The target is hematopoietic prostaglandin D synthase from Rattus norvegicus, specifically its GST N-terminal domain.

Target sequence: PNYKLLYFNMRGRAEIIRYIFAYLDIKYEDHRIEQADWPKIKPTLPFGKIPVLEVEGLTLHQSLAIARYLTKNTDLAG

Starting minibinder sequence: SEMDRLEREMERKHREYLREPDELAIGALFYVYEKMNDMMERAKGSRRRRKEILKFLLRILERFSDSYRAHDEVSDEEEIERIMREYREYKNQ

Predicted structure:
Amino acid sequence: PNYKLLYFNMRGRAEIIRYIFAYLDIKYEDHRIEQADWPKIKPTLPFGKIPVLEVEGLTLHQSLAIARYLTKNTDLAG
Amino acid sequence: SEMDRLEREMERKHREYLREPDELAIGALFYVYEKMNDMMERAKGSRRRRKEILKFLLRILERFSDSYRAHDEVSDEEEIERIMREYREYKNQ
């Protein structure tokens, strides 16, 4: 599937998600939002918060939920 | 180990946050998470070590999800950087 991760250009709460993608060798679009663009982007998001992961027409939010989604059925699962 | 020390530090900061959830407490949580991110960066070149650290981080996020959710609620880069700056200044006193 096509993955698109939206966050600022910083480590923050998205970095664990980026490391998960890298560990699993999954290609994704690492979309880094500039702070100047945030006021325009925020109202277009379902909950006005990032990180979000766009996948197959769905928008997933909350960094821990995204991490759980990506790691289920992998060697990173508990 | 470094992971054990970071987990204990996270536990202390989590308790402080629950007791008094102010910006300094949020900054302290960010600081510990940044130290964990640094550990991930140092593990490049070792798949076994990266797996170990990622499983650790997933457990930490789950265990301390209440305070991590507060971290998630700060979505403005400028606010995050201000909070981090204020904590670093406080810490250096």
């Amino acid at each position: 599937p096509n993955y698109k991760l939206l966050y600022f250009n910083m480590r923050g709460r998205a970095e664990i998600i980026r490391y998960i993608f890298a560990y699993l060798d999954i290609k994704y679009e690492d979309h880094r939002i500039e702070q100047a663009d945030w006021p325009k982007i925020k109202p277009t998001l379902p909950f006005g918060k990032i990180p979000v992961l766009e996948v197959e027409g769905l928008t997933l939010h909350q960094s821990l939920a995204i991490a759980r989604y990506l790691t289920k059925n992998t060697d990173l699962a508990g | 180990s470094e992971m054990d020390r970071l987990e204990r530090e996270m536990e202390r900061k989590h308790r402080e946050y629950l007791r008094e959830p102010d910006e300094l407490a949020i900054g302290a949580l960010f600081y510990v998470y940044e130290k964990m991110n640094d550990m991930m960066e140092r593990a490049k070149g070792s798949r076994r070590r990266r797996k170990e650290i990622l499983k650790f981080l997933l457990r930490i996020l789950e265990r301390f999800s209440d305070s991590y959710r507060a971290h998630d609620e700060v979505s403005d880069e400028e606010e995050i950087e201000r909070i981090m700056r204020e904590y670093r200044e406080y810490k250096n006193q």

Every structure here is a computed model, and every binding outcome is a prediction drawn from those models rather than a measurement.

## Round 1: N37Q

If N37Q were made, binding would probably be unchanged. Asn37, on the binder's second helix, rests against target Arg11. The longer glutamine adds a hydrogen bond to that arginine, but binder Glu34 and Glu62 lose their salt bridges, so the changes may cancel. The starting design remains the parent sequence.

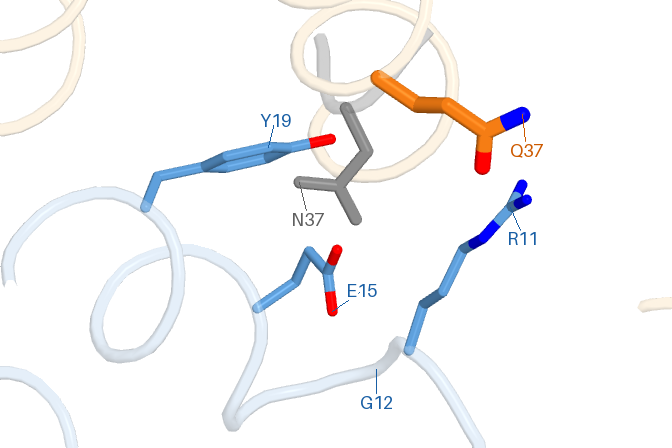
N37Q beside target Arg11, Glu15 and Tyr19, with the old side chain gray, the new one orange and target residues blue. In every panel, a dashed line is a polar contact in that particular model; the text counts only contacts that most of the models share.

## Round 2: M40F+D76S

With M40F+D76S, predicted binding comes out stronger than for the parent sequence. On the binder's second helix, Phe40 meets target Tyr19 as methionine did, and its ring may suit that aromatic neighbor better. In a binder loop, Ser76 gives up aspartate's hydrogen bond to target Gln35 and only grazes Gln35 and Phe8. Neither mutation can be credited alone, and both are carried forward.

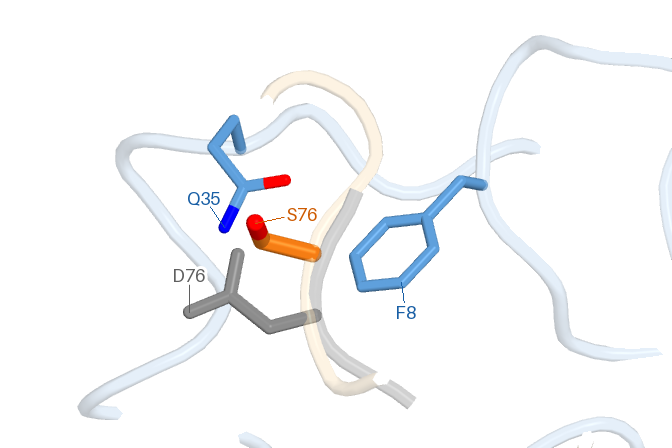
D76S with target Phe8 and Gln35.

## Round 3: H71L

The H71L variant is predicted to perform on par with the parent sequence. His71, on the binder's third helix, lies against target Arg13 and hydrogen-bonds to it through the backbone. Leucine preserves both interactions, which suggests that neither needs the histidine ring. The mutation is not kept.

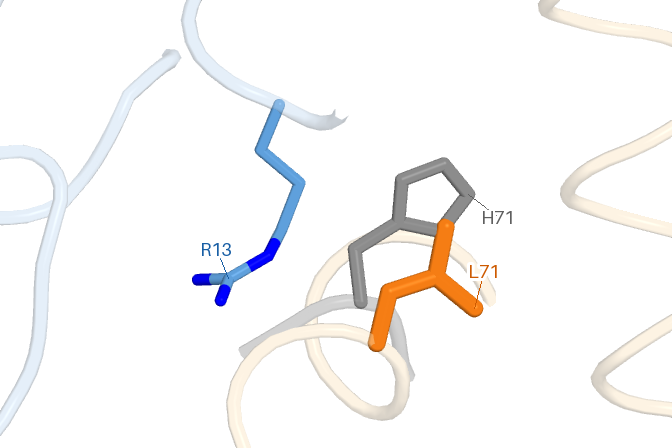
H71L next to target Arg13.

## Round 4: H71Y+S75Y

H71Y+S75Y registers as a predicted regression from the parent sequence. Binder Tyr71 stays against target Arg13 and hydrogen-bonds to the backbone of Gly12 and Arg13. In the binder's loop, however, Tyr75 loses serine's backbone hydrogen bond to target Trp38 and merely brushes Arg13. Binder Glu34 also loses its salt bridge. Either bulky ring could be responsible, and both are dropped.

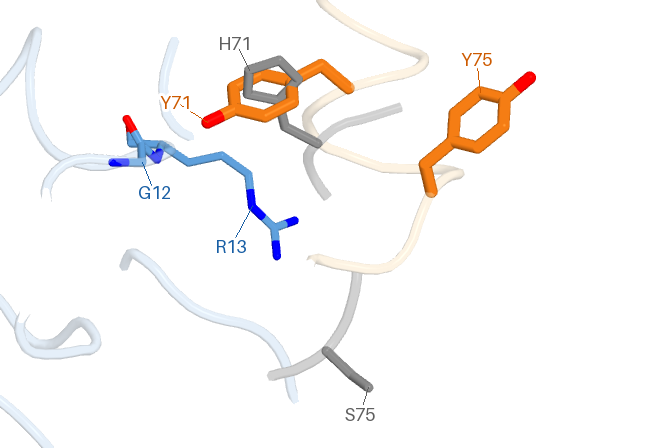
H71Y+S75Y with target Gly12 and Arg13.

## Round 5: E34D

If E34D were made, binding would probably be slightly compromised. Glu34, on the binder's second helix, both leans on target Arg11 and pairs with its charge. Aspartate, one carbon shorter, keeps only the salt bridge. The binder shifts, and its Asp38 loses a salt bridge to the same arginine, so reach seems to matter as well as charge. Glu34 stays.

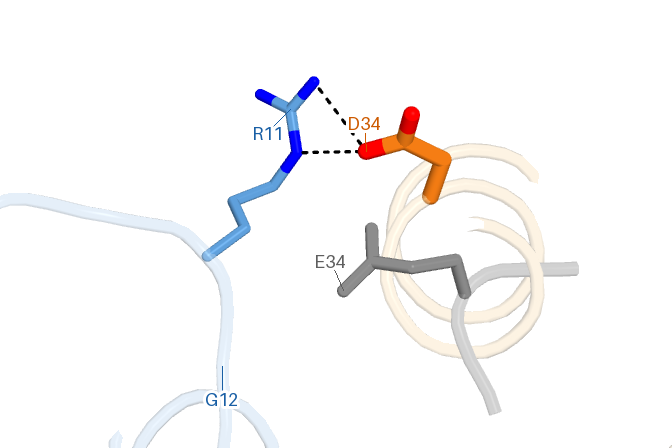
E34D beside target Arg11 and Gly12.

## Round 6: H71L+E77A

With H71L+E77A, modeled binding comes out probably weaker than for the parent sequence. Binder Leu71 again retains histidine's contacts. On the fourth helix, Ala77 touches target Phe8 and Gln35 but lacks glutamate's contact with Met10 and its backbone hydrogen bond to Gln35. Since H71L alone makes little difference, E77A is the likelier cause of any loss. The pair is set aside.

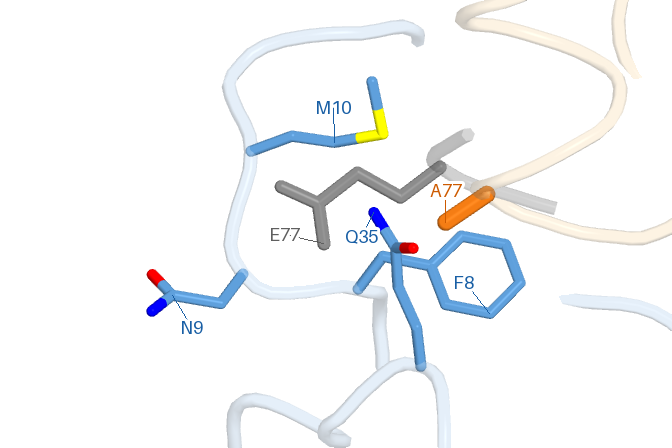
E77A with target Phe8, Met10 and Gln35.

## Round 7: N37F

The N37F variant is predicted to perform slightly better than the parent sequence. Binder Asn37 now sits against target Glu15 and Tyr19, with a backbone hydrogen bond to Tyr19. Phenylalanine keeps all of this and also reaches target Arg11. A broad ring may span this patch more fully than either asparagine or glutamine. N37F joins the parent sequence.

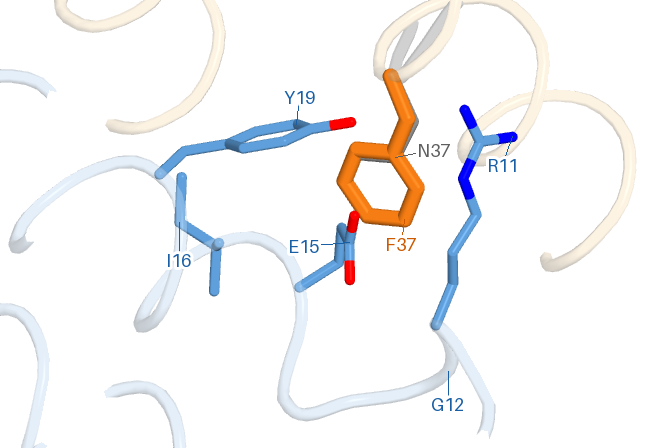
N37F among target Arg11, Glu15 and Tyr19.

## Round 8: L61M

L61M brings essentially no predicted change from the parent sequence. Leu61, on the binder's third helix, contacts target Ile16 and Leu64, while methionine contacts only Ile16. This nonpolar patch apparently tolerates a more flexible side chain of similar size, but gains nothing from it. Leu61 is retained.

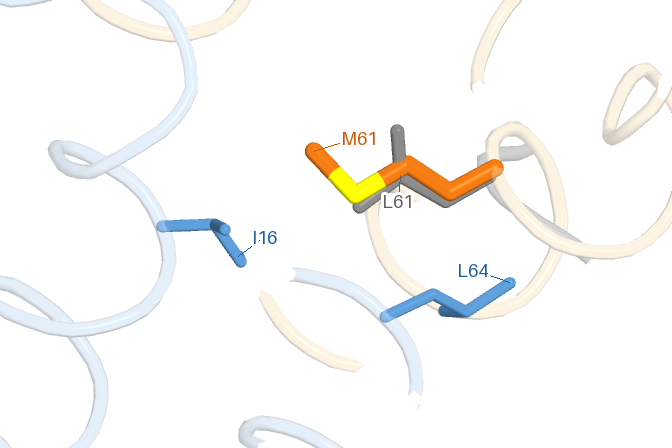
L61M with target Ile16 and Leu64.

## Round 9: L54S+I80D

If L54S+I80D were made, binding would be expected to weaken severely. Leu54, on the binder's third helix, nestles among target Tyr19, Tyr23 and Leu76, and the small, polar serine reaches only Leu76. On the fourth helix, Asp80 keeps isoleucine's contact with target Met10, touches Phe8 and forms a salt bridge with Arg13. Lost hydrophobic packing at position 54 is a plausible cause, though the pair does not isolate it. Neither mutation is kept.

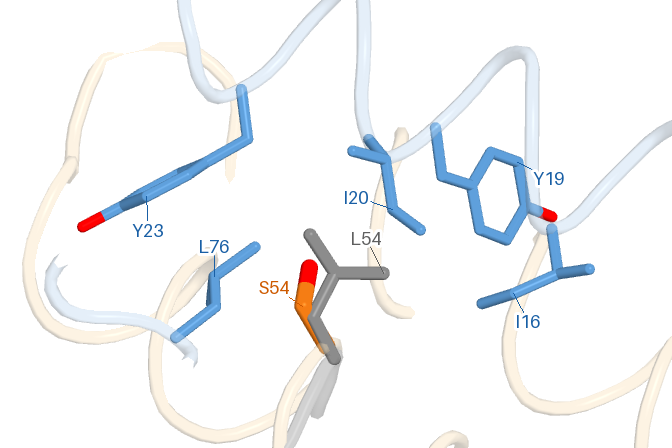
L54S among target Tyr19, Tyr23 and Leu76.

## Round 10: Y68F

With Y68F, predicted binding comes out about equal to that of the parent sequence. Tyr68, on the binder's third helix, hydrogen-bonds to target Ser63 and the Arg13 backbone, and lies against Ser63 and Leu64. Phenylalanine, lacking the hydroxyl, makes only a glancing contact with Arg13. The contacts do not explain why so little changes. Tyr68 remains.

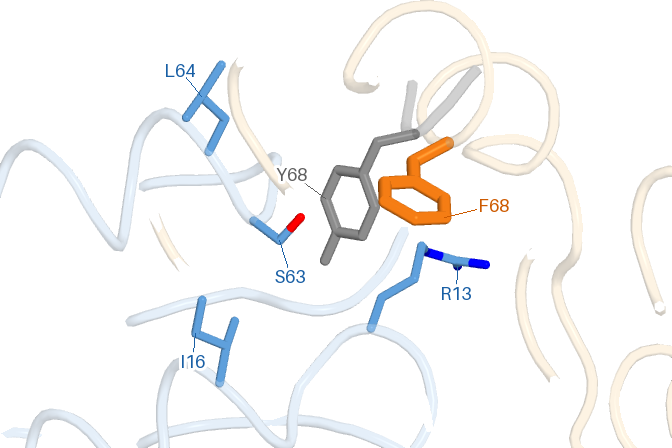
Y68F with target Arg13, Ser63 and Leu64.

## Round 11: L54F

The L54F variant is predicted to perform far worse than the parent sequence. Binder Phe54 keeps leucine's partners, target Tyr19, Tyr23 and Leu76, and adds Ile16 and Ile20. Yet binder Phe37 loses its packing against target Arg11 and Glu15 and its backbone hydrogen bond to Tyr19. The larger ring may crowd the site and unsettle the neighboring helix, so extra contacts at one position need not mean a better interface. Leu54 stays.

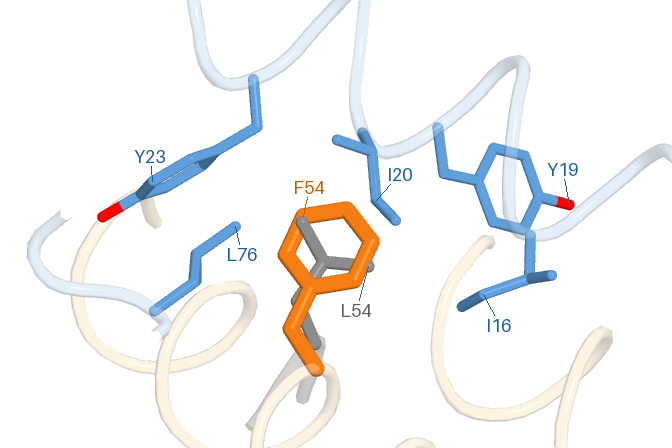
L54F among target Ile16, Tyr19, Ile20, Tyr23 and Leu76.

## Round 12: H71L

H71L, now in a binder carrying Phe37, registers no appreciable predicted change from the parent sequence. Here binder His71 simply rests against target Arg13. Leucine does the same and adds a backbone hydrogen bond, but its nonpolar side chain offers nothing to the arginine's charge, which may be why it brings no gain. It is not carried forward.

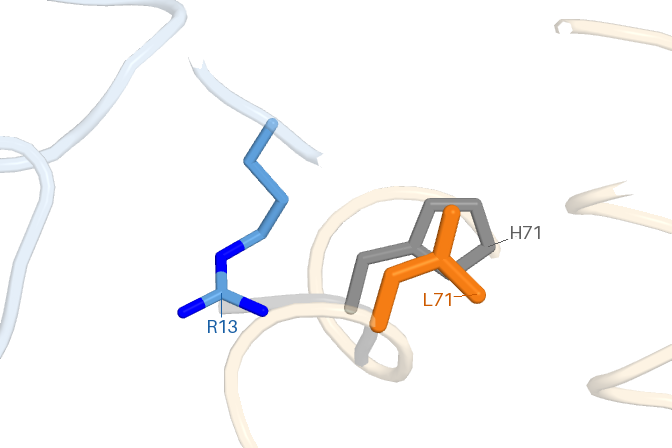
H71L beside target Arg13.

## Round 13: K51H

If K51H were made, binding would probably be much the same. Lys51, on the binder's third helix, contacts target Tyr23 and forms a salt bridge with Asp75. Histidine touches both but trades the bridge for a hydrogen bond to the Asp75 backbone. Binder Arg47 takes up a salt bridge with Asp75, perhaps compensating. Lys51 is retained.

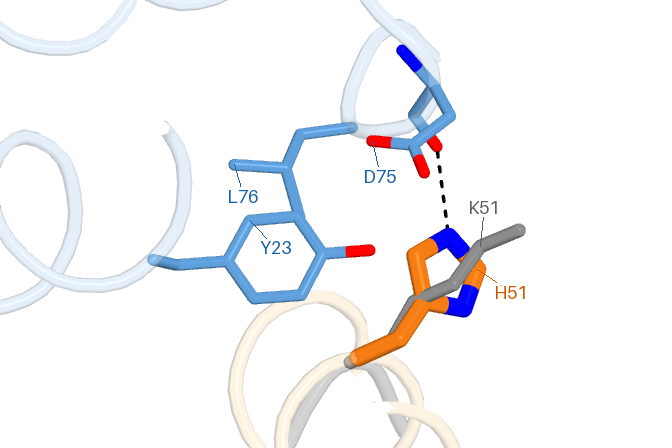
K51H with target Tyr23, Asp75 and Leu76.

## Round 14: H71D

With H71D, predicted binding comes out stronger than for the parent sequence. Binder Asp71 keeps histidine's packing against target Arg13 and adds a backbone hydrogen bond and a salt bridge to it. Leucine makes that hydrogen bond too, without benefit, so the complementary charge is the likely source of the gain. H71D is carried forward.

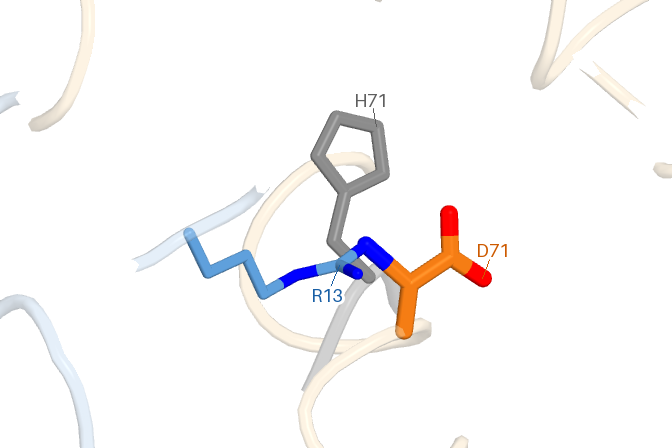
H71D next to target Arg13.

## The resulting design

The best design overall carries N37F+M40F+H71D+D76S. It is predicted to bind far better than the starting design, and its interface is modeled with confidence.

Final sequence: SEMDRLEREMERKHREYLREPDELAIGALFYVYEKMFDMFERAKGSRRRRKEILKFLLRILERFSDSYRADDEVSSEEEIERIMREYREYKNQ

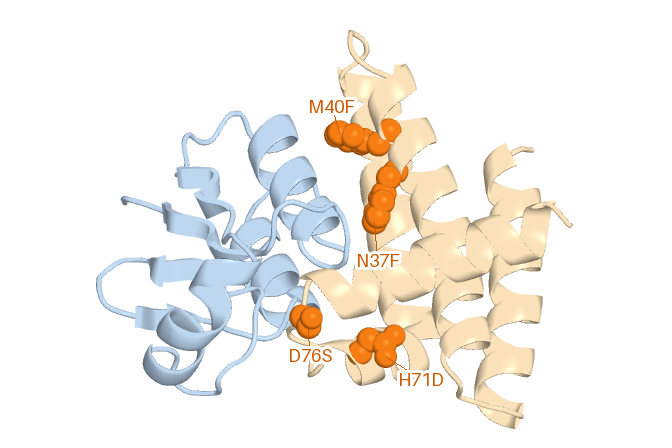
The whole final complex, with the target pale blue, the binder pale orange and the side chains that differ from the start as orange spheres.

## What this target wants from a binder

The predictions favor closely fitted hydrophobic packing around target Tyr19, Tyr23 and Leu76. Leucine is the best residue tried at binder position 54, and position 61 accepts leucine or methionine against target Ile16. Beside target Tyr19, phenylalanine is slightly preferred at binder position 37 and may help at 40, where it is tested only together with D76S.

They also favor acidic partners for the target's loop arginines: binder Glu34 and Asp38 pair with target Arg11, and binder Asp71 and Asp72 with target Arg13, although positions 38 and 72 are never varied. Binder positions 51 and 68 look more forgiving, tolerating histidine and phenylalanine respectively.

The models argue most clearly against enlarging binder Leu54 to phenylalanine, and mildly against shortening Glu34. Paired mutations also suggest avoiding serine at 54 with aspartate at 80, tyrosines at both 71 and 75, and probably alanine at 77.